The target here is an outer membrane protein beta-barrel domain-containing protein from Burkholderiales, and the sequence shown may be only one domain of it. Proteins of this class are barrels of beta strands that sit in the outer membrane of Gram-negative bacteria.

Target sequence: MNVRKISAVLIFLFSSACAHAEGKEFAPLDYATLGVWANTPLGVSARVGLAIPTGNDSAVTVGNEFGLYGSKQFVGYRVAAKGHGVFWGGVDLARWKTRSNPWLADGHTEYYGVEAQVIIFRAGLMFPKGDGHHPRLSLGAGFGF

The binder is an 83-residue minibinder, mostly two long helices joined by a very acidic-then-basic stretch.

Starting binder sequence: NEEKEELVELVSRLFHLITLLQVRKYLRRVEAEIEEEAEDDDDDDRRRRVEERRRDAIYFIQFQIILAKFVFQIFVVVLRARN

Co-folded model of the target and the binder:
Amino acid sequence: MNVRKISAVLIFLFSSACAHAEGKEFAPLDYATLGVWANTPLGVSARVGLAIPTGNDSAVTVGNEFGLYGSKQFVGYRVAAKGHGVFWGGVDLARWKTRSNPWLADGHTEYYGVEAQVIIFRAGLMFPKGDGHHPRLSLGAGFGF
Amino acid sequence: NEEKEELVELVSRLFHLITLLQVRKYLRRVEAEIEEEAEDDDDDDRRRRVEERRRDAIYFIQFQIILAKFVFQIFVVVLRARN
């Protein structure tokens, strides 16, 4: 998929979100998790998924992350303090699938593991499926909700 | 080289979008909290707490913007230093 198509999809999502927020009876952003990350192994990645509220400042999240060098599927739990609505911590169970030239991981390899997020930082442990591969550390920084 | 700059521009637009959405979500939450306080409409201490909440919200939004800019600078360095 080329840069123009990616930009068009992102512009469409932005326009849809703005339209709903402006004339709203329903606030779909409250049920979404979105983000942009620079991390191993995916490189730059976009996080897109659902947030299912489970309490005052907590949610179960489920979705996908699409990166330059791979993709990730996640199911997780996110918490934000009331006075810090954007300070979110969270943990994910995740499945990484790498393509060519991933950062600090083997190419064309599937990993499973866990990941934790604190504010702008994330770190995870990735365990490979298959012989000839070793566990890897996922590290990154990003921004989102 | 041209591909790197196009990617940097795309990431910049994405950061701007995410930041605006996050600020909008936060402001909506703050407004809901203030509206809840206003329904208990019987003392001056409540008015003071509402104004303090607004002030704290403005400072927190400024902090969010600073964090987003900091993360974006990390992205730019990473994207340009690739290889």

The site on the target is largely greasy. Strand residues L34, V36, A38, V44, G142, F143 and F145 form its middle, L29 and D30 come from a helix, and loops add N56, D57, H84, G85, F87, W103, I119 and I120. In the starting model, helix 1 of the binder places L14, F15, I18 and L21 on that greasy middle, while binder K25 and R29 handle polar work at the edge, with R29 in a salt bridge to target D57. Helix 2 brings F60 and F63 to the H84/F87 loop, L67, F70 and V71 to I120, and F75 to the V36/A38/V44 strands.

Keep in mind that the structures and the binding outcomes below all come from a prediction model: sensible guesses, presumably, but nobody has measured them. Each candidate is one substitution or a small set, made on the running best at that point.

The first candidate is L10Y + L14V + L17F + E33M in the binder: likely a poorer binder than the running best, so the start stays. All four sit on helix 1. L14 rests against target V36, and the shorter valine only grazes it, which may be part of the cost. Positions 10 and 17 have no steady target contact before or after. M33 picks up target G83, and binder Y26 and R29 gain H84 and G85, while Q64 loses V86. With four changes at once, no single one can be blamed.

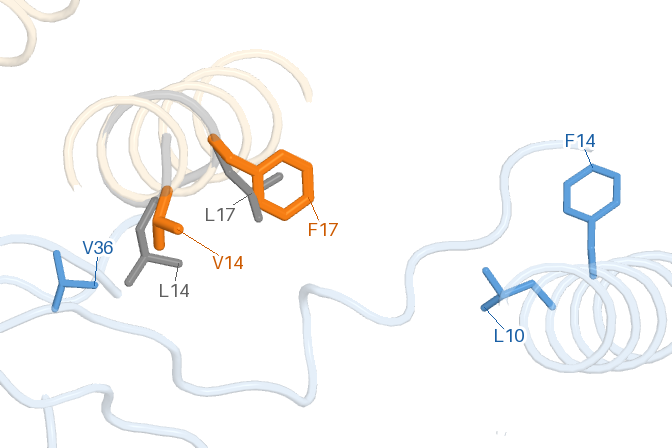
L14V and L17F in close-up with target residues L10, F14 and V36; the old side chains are gray, the new ones orange and the target's blue. Here and below, any dashes link polar atoms that lie close in one sampled model; the discussion ignores those that don't recur across predictions.

Next, Q22E, alone on helix 1. Adding Q22E to the binder should make binding weaker, so it is not kept. Q22 sits against target V86 and F143; E22 lies against G85 and F145 instead. Binder R28 gains a salt bridge with target D30, but T19 loses F143 and Q64 loses V86. My inference is that a negative charge settles less easily than a neutral amide in this mostly greasy spot, at least in this version of the binder.

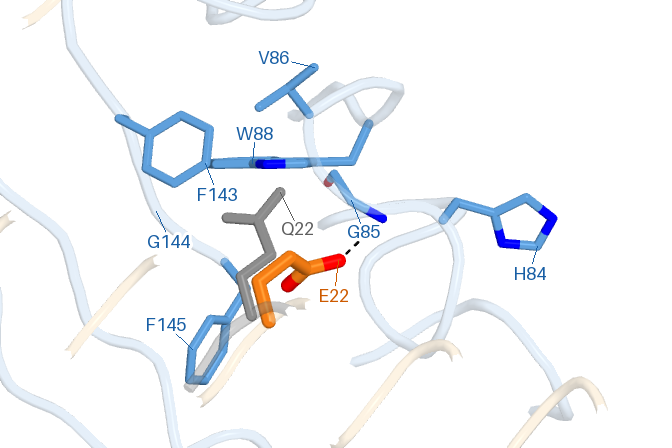
Q22E in close-up, with target residues H84, G85, V86, W88, F143, G144 and F145.

Now L67P, in the middle of helix 2. Provided L67P is present, the binder's hold on the target is predicted to loosen, and the running best is unchanged. L67 leans on target I120, and P67 hardly reaches it. Binder Y26 does gain target H84, but that doesn't rescue the prediction. Proline is a poor fit inside a helix, so a disturbed helix 2 is a likely reason on top of the lost greasy contact.

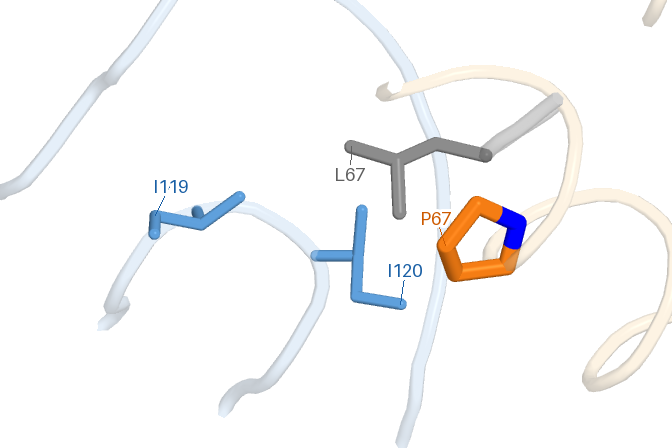
L67P in close-up, with target residues I119 and I120.

Then F75N in the binder, further along helix 2: likely a better binder than the running best, and it becomes the new one. This one looks odd on paper. F75 covers target V36, W37, A38, V44 and G142, and N75 keeps only A38. T19 also loses F143, Q64 loses V86, and R82 loses its H-bond to Y69. In return, binder I18 reaches target F145 and V71 reaches F143. A plausible reading is that the smaller side chain relieves crowding and lets its neighbors settle, though the contact list alone wouldn't have told you so.

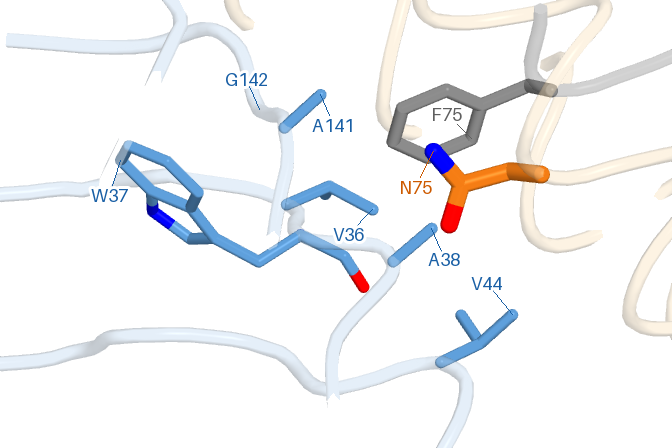
F75N in close-up, with target residues V36, W37, A38, V44, A141 and G142.

Y26N is next, on helix 1. Adding Y26N to the binder should make binding much weaker, so N75 goes forward without it. Y26 lays its ring against target H84. N26 gives that up and makes an H-bond from its side chain to the backbone of G85 instead. The loss of a large aromatic surface probably costs more than one new H-bond returns.

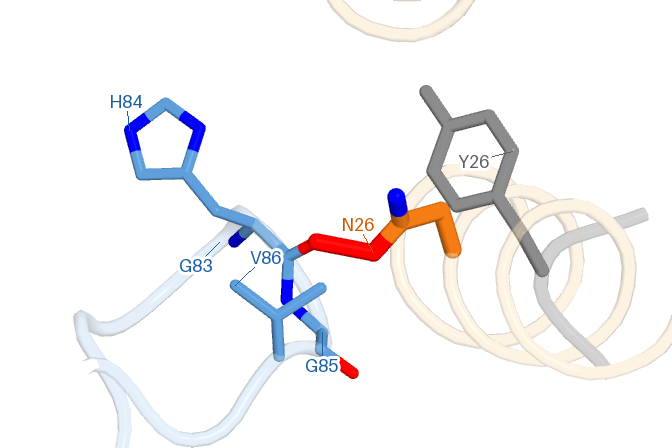
Y26N in close-up, with target residues G83, H84, G85 and V86.

R24L is another helix 1 substitution. Provided R24L is present, the binder's hold on the target should stay about where it is, and the running best is retained. R24 only brushes target E22, and L24 has no steady contact at all, so there is little to lose. Binder R82 regains an H-bond to target Y69, without a visible benefit in the prediction.

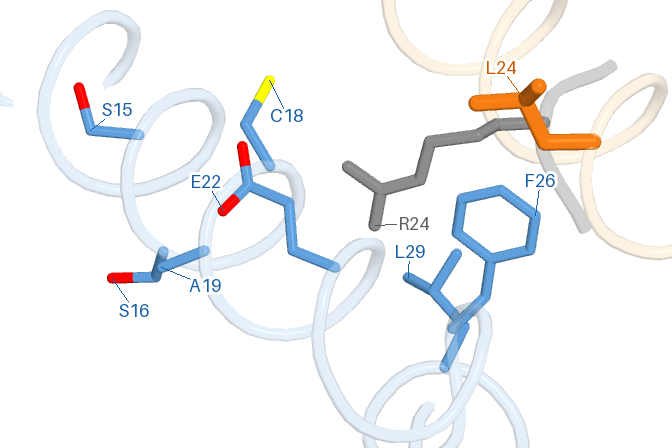
R24L in close-up, with target residues S15, S16, C18, A19, E22, F26 and L29.

The next candidate combines L17V + Q22E + V71A + N75A in the binder: likely a better binder than the running best, so all four are carried forward. Position 17 still has no steady target contact. E22 touches the same target residues as Q22 did here, V86, F143 and F145, so the penalty seen for Q22E alone may depend on the rest of the binder. A71 keeps I120 and G142 but drops F143, and A75 only skims A38. The whole pose shifts: V11 gains V44, F15 gains G142 and L67 gains I119, while I18 loses F145. Smaller side chains on helix 2 may allow that closer fit, but the set doesn't say which change matters.

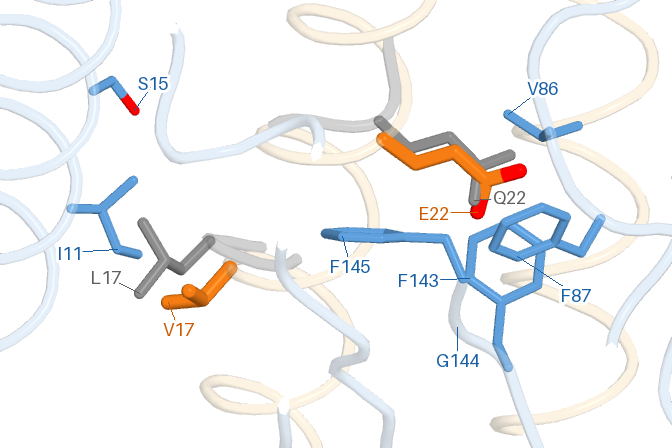
L17V and Q22E in close-up, with target residues I11, S15, V86, F87, F143, G144 and F145.

Then E9Q + R29Y + F60D + Q64W. Adding this set to the binder should make binding much weaker, and none of it is kept. The model no longer settles on a dependable placement, so there are no new contacts to read. What's at stake is clear from the old ones: R29 has a salt bridge with target D57 and an H-bond to the backbone of N56, and F60 covers H84, V86 and W88. E9 has no steady contact, and Q64 only skims V86 and F143. Swapping a positive charge facing D57 for a neutral tyrosine, and a greasy ring for an acid, are the likeliest problems, though they aren't separated here.

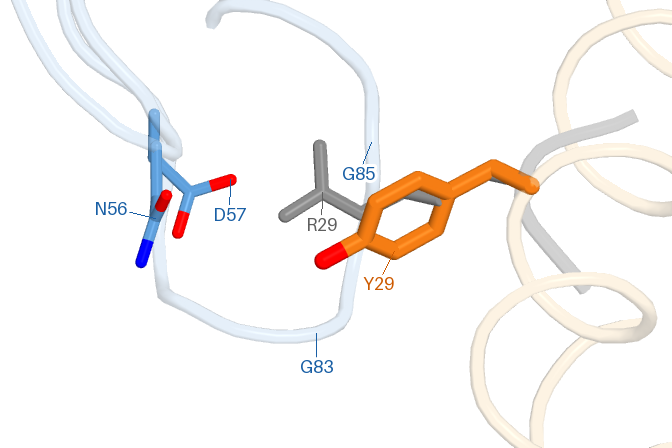
R29Y in close-up, the variant laid onto the earlier design's pose, with target residues N56, D57, G83 and G85.

Next up is F15Q + R29K + L67I + V78T. Provided these four are present, the binder's hold on the target is predicted to loosen badly, so the running best stands. F15 sits on target V36, G142 and F143, and Q15 has just a faint touch on V36. K29 keeps the salt bridge with D57 but not the H-bond to the backbone of N56. I67 loses I119 while holding I120 and F143, and T78 still meets W103. The polar side chain at 15, in a greasy patch, is my first suspect, but only a suspect.

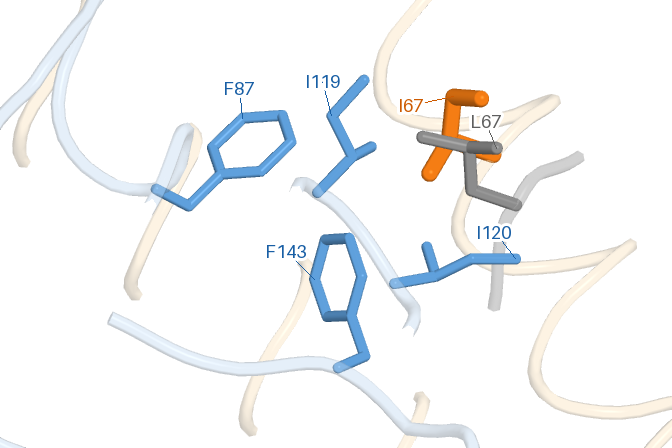
L67I in close-up, with target residues F87, I119, I120 and F143.

F60M in the binder, on helix 2: likely a far poorer binder than the running best, so F60 remains. This is a clean single test. F60 spans target H84, V86 and W88, and M60 keeps only H84; binder L67 also loses F143. Methionine is greasy but flexible and has no ring, so the aromatic face probably matters here.

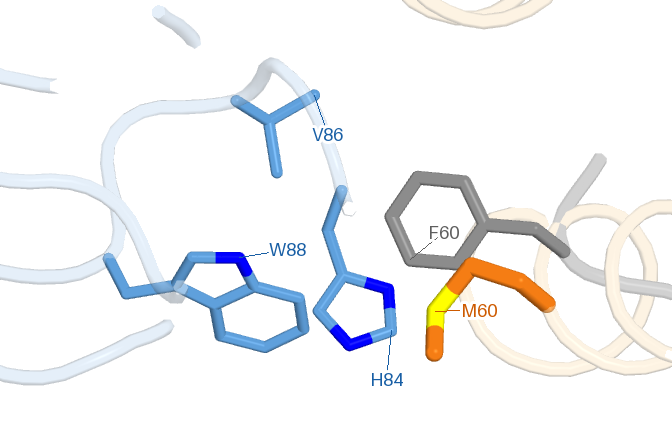
F60M in close-up, with target residues H84, V86 and W88.

Then L20V + L79F, one substitution on each helix. Adding L20V + L79F to the binder should make binding much weaker, and both are dropped. No reliable placement comes out of the model. L20 has no steady target contact, whereas L79 nestles against target V44 and W103. The bulkier phenylalanine may not fit there, but with two changes and no trustworthy pose that stays tentative.

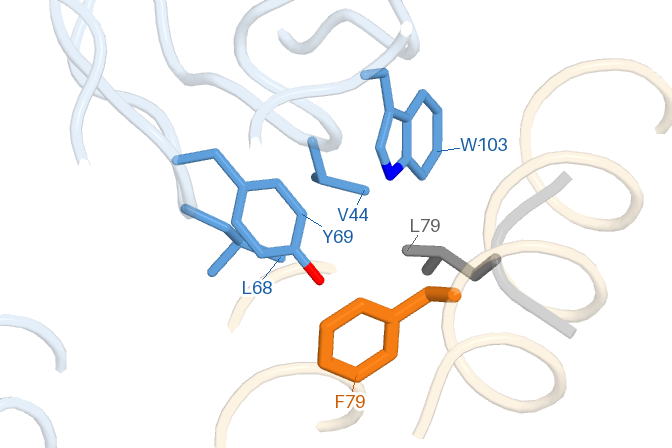
L79F in close-up, with target residues V44, L68, Y69 and W103.

H16W is a helix 1 substitution at a position with no steady target contact. Provided H16W is present, the binder's hold on the target is expected to loosen a great deal, so H16 stays. W16 has no steady contact either, yet the pose moves: binder R28 comes up against target E25, and E22 loses V86. The extra bulk might be what pushes the helix, but the contacts don't really account for so large a drop.

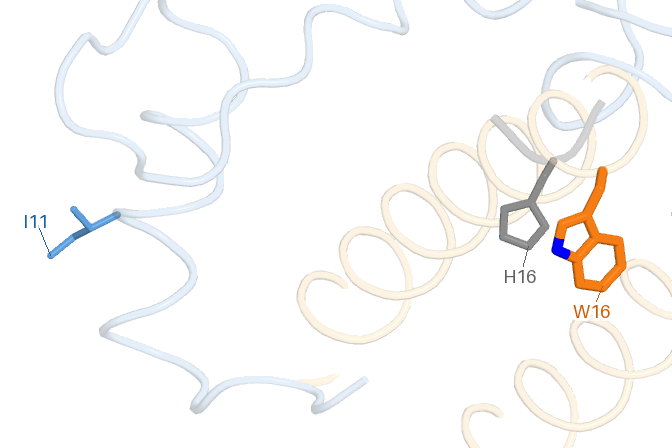
H16W in close-up, with target residue I11.

R53Q in the binder, on helix 2: likely a far poorer binder than the running best, and it is not kept. R53 has no steady target contact, and the variant gets no dependable placement. The substitution removes a positive charge, but nothing in the contacts explains the result, so I'd leave it unexplained.

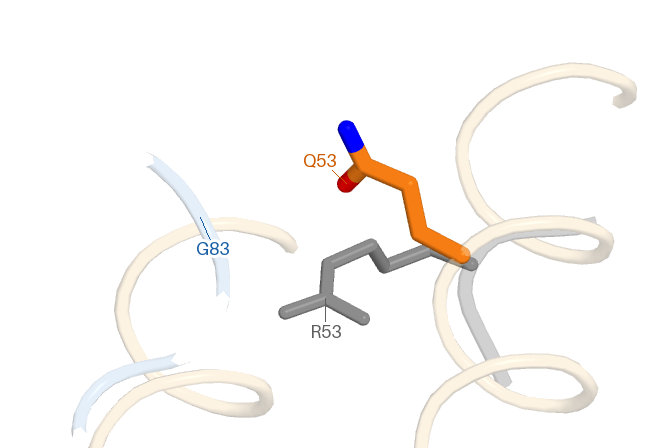
R53Q in close-up, the variant laid onto the earlier design's pose, with target residue G83.

Back to position 26 with Y26K. Adding Y26K to the binder should make binding much weaker, so Y26 is retained. K26 leaves target H84 and ends up against W88 and F143, and the pose shifts with it. T19 gains F143 and I18 gains V36, but I18 loses F143, F15 loses G142 and E22 loses V86. Binder E33 also lands near target D57, two negative charges close together. As with asparagine earlier, the tyrosine's aromatic ring is gone, which is the simplest shared explanation.

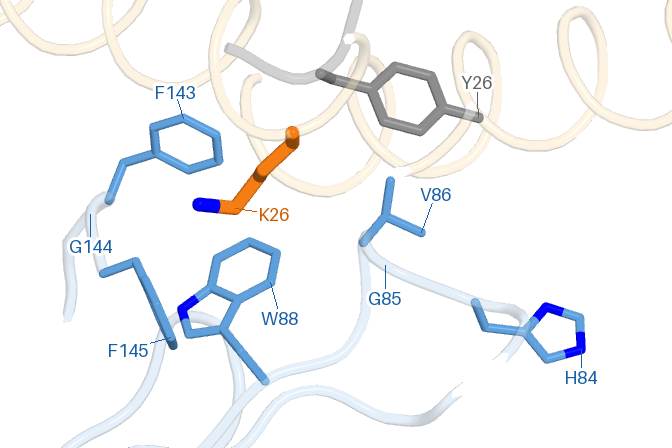
Y26K in close-up, with target residues H84, G85, V86, W88, F143, G144 and F145.

V17A trims helix 1 a little more. Provided V17A is present, the binder's hold on the target should be about the same, and V17 stays in the running best. Neither side chain has a steady target contact. Binder L67 loses F143, apparently at little cost. A position that doesn't touch the target can plausibly take a small trim like this.

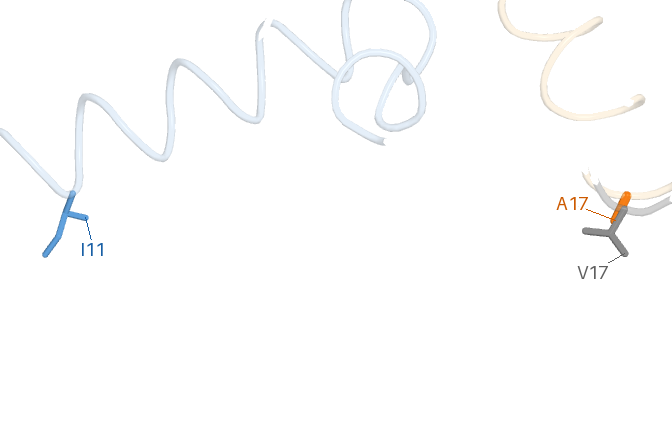
V17A in close-up, with target residue I11.

Now I18K + L21V in the binder, both on helix 1: likely a far poorer binder than the running best, so neither is adopted. I18 is buried against target L34, G35 and F143, and L21 against L29 and F145. The variant has no dependable pose. A lysine's charge among those greasy neighbors is a likely cause, though the shorter valine at 21 could contribute.

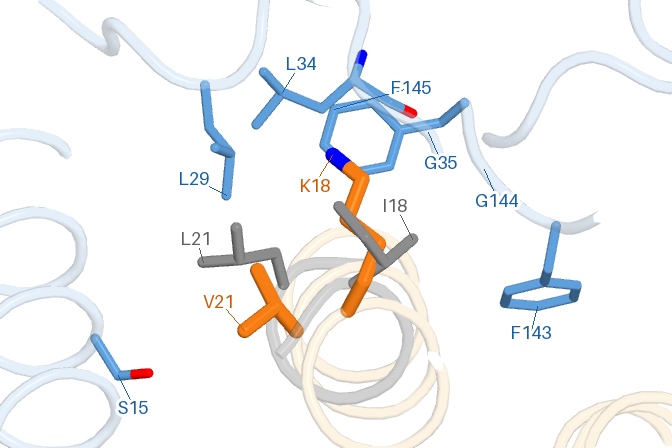
I18K and L21V in close-up, the variant laid onto the earlier design's pose, with target residues S15, L29, L34, G35, F143, G144 and F145.

E9F + Q64F puts a phenylalanine on each helix. Adding E9F + Q64F to the binder should make binding much weaker, and the running best stays put. E9 has no steady target contact, and Q64 only lightly meets V86 and F143. Again the model finds no trustworthy placement. It's tempting to add grease next to a greasy target, but large rings may simply crowd this interface; the pair can't tell us which one hurts.

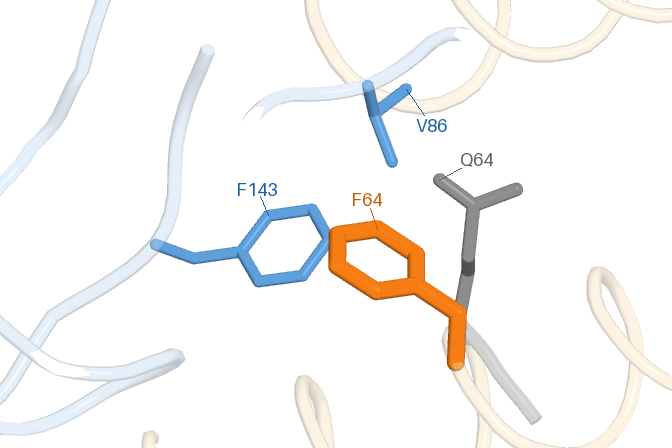
Q64F in close-up, the variant laid onto the earlier design's pose, with target residues V86 and F143.

F15I + F60H revisits two aromatic positions. Provided both are present, the binder's hold on the target is predicted to loosen sharply, so both phenylalanines remain. I15 keeps target V36 but loses G142 and F143. H60 gains an H-bond to target H84 and still rests on it, but gives up V86 and W88. I18 gains V36 and F145 and loses L34, while E22 and L67 both lose F143. Histidine has a ring, but a smaller and more polar one than phenylalanine, so it is likely a weaker match for the greasy part of this spot.

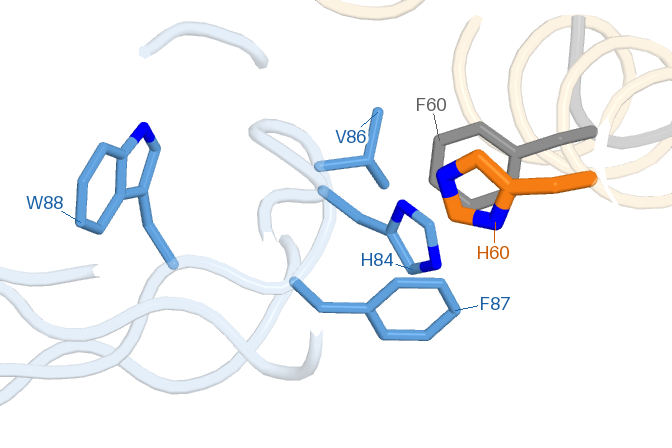
F60H in close-up, with target residues H84, V86, F87 and W88.

The next pair is R24I + F72M in the binder: likely a better binder than the running best, so both are carried forward. R24 just grazes target L29, and I24 sits firmly against it, a sensible greasy pairing. Position 72, on helix 2, has no steady target contact before or after. There are losses too: L67 gives up I120 and F143, and R82 loses its H-bond to the backbone of N101. R24L alone made no real difference on an earlier version, so I wouldn't hand isoleucine all the credit; F72M was never tested by itself.

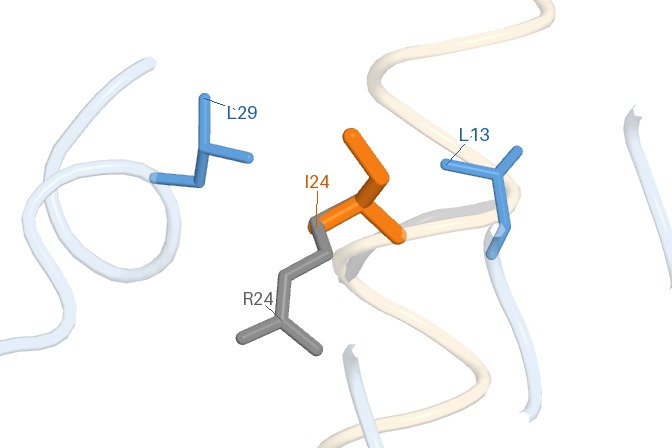
R24I in close-up, the old binder laid onto the new pose, with target residues L13 and L29.

That candidate is the overall best, and it is predicted to bind far better than the start. It differs from the starting binder by L17V, Q22E, R24I, V71A, F72M and F75A.

Final binder sequence: NEEKEELVELVSRLFHVITLLEVIKYLRRVEAEIEEEAEDDDDDDRRRRVEERRRDAIYFIQFQIILAKFAMQIAVVVLRARN

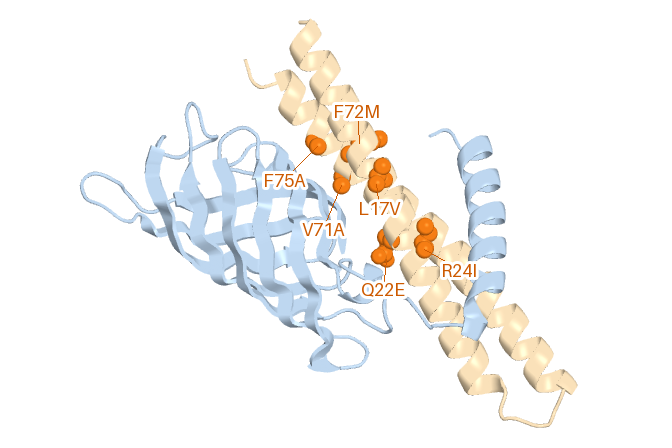
The whole final complex, with the target in pale blue, the binder in pale orange and the side chains that differ from the start as orange spheres.

So what does this target want from a binder? The predictions favor a greasy helix 1 face: L14, F15, I18 and L21 against target L34, V36, F143, F145 and L29. Every set that altered one of these fell, though none was tested alone, so treat that as a strong hint. I24 now extends the face onto L29.

The clearest single-residue lessons are aromatic. Y26 wants to stay tyrosine near target H84, since asparagine and lysine each did much worse alone. F60 wants to stay phenylalanine: methionine alone did much worse, and histidine and aspartate both appeared in sets that fell hard.

R29 is the polar anchor, with its salt bridge to D57 and H-bond to the backbone of N56. Tyrosine and lysine there both came in losing sets, so keeping arginine is the safer choice, not a proven need.

On helix 2, the predictions favor small side chains at 71 and 75, where alanine now sits. Position 75 has the better support, because F75N helped alone. L67 should stay a helix-friendly greasy residue; proline hurt alone, and isoleucine came in a losing set. L79 is best left as leucine by target V44 and W103, with the same caution.

Avoid adding large rings at 9, 16, 64 or 79. Only H16W was tested alone, but every set with such a ring fell hard. Avoid charge in the greasy middle, with E22 as a reminder that context matters: it looked worse alone and then sat in a winning set. Finally, don't assume a residue that misses the target is free to change. V17 tolerates trimming to alanine, but R53Q was predicted to be very costly for reasons the contacts never show.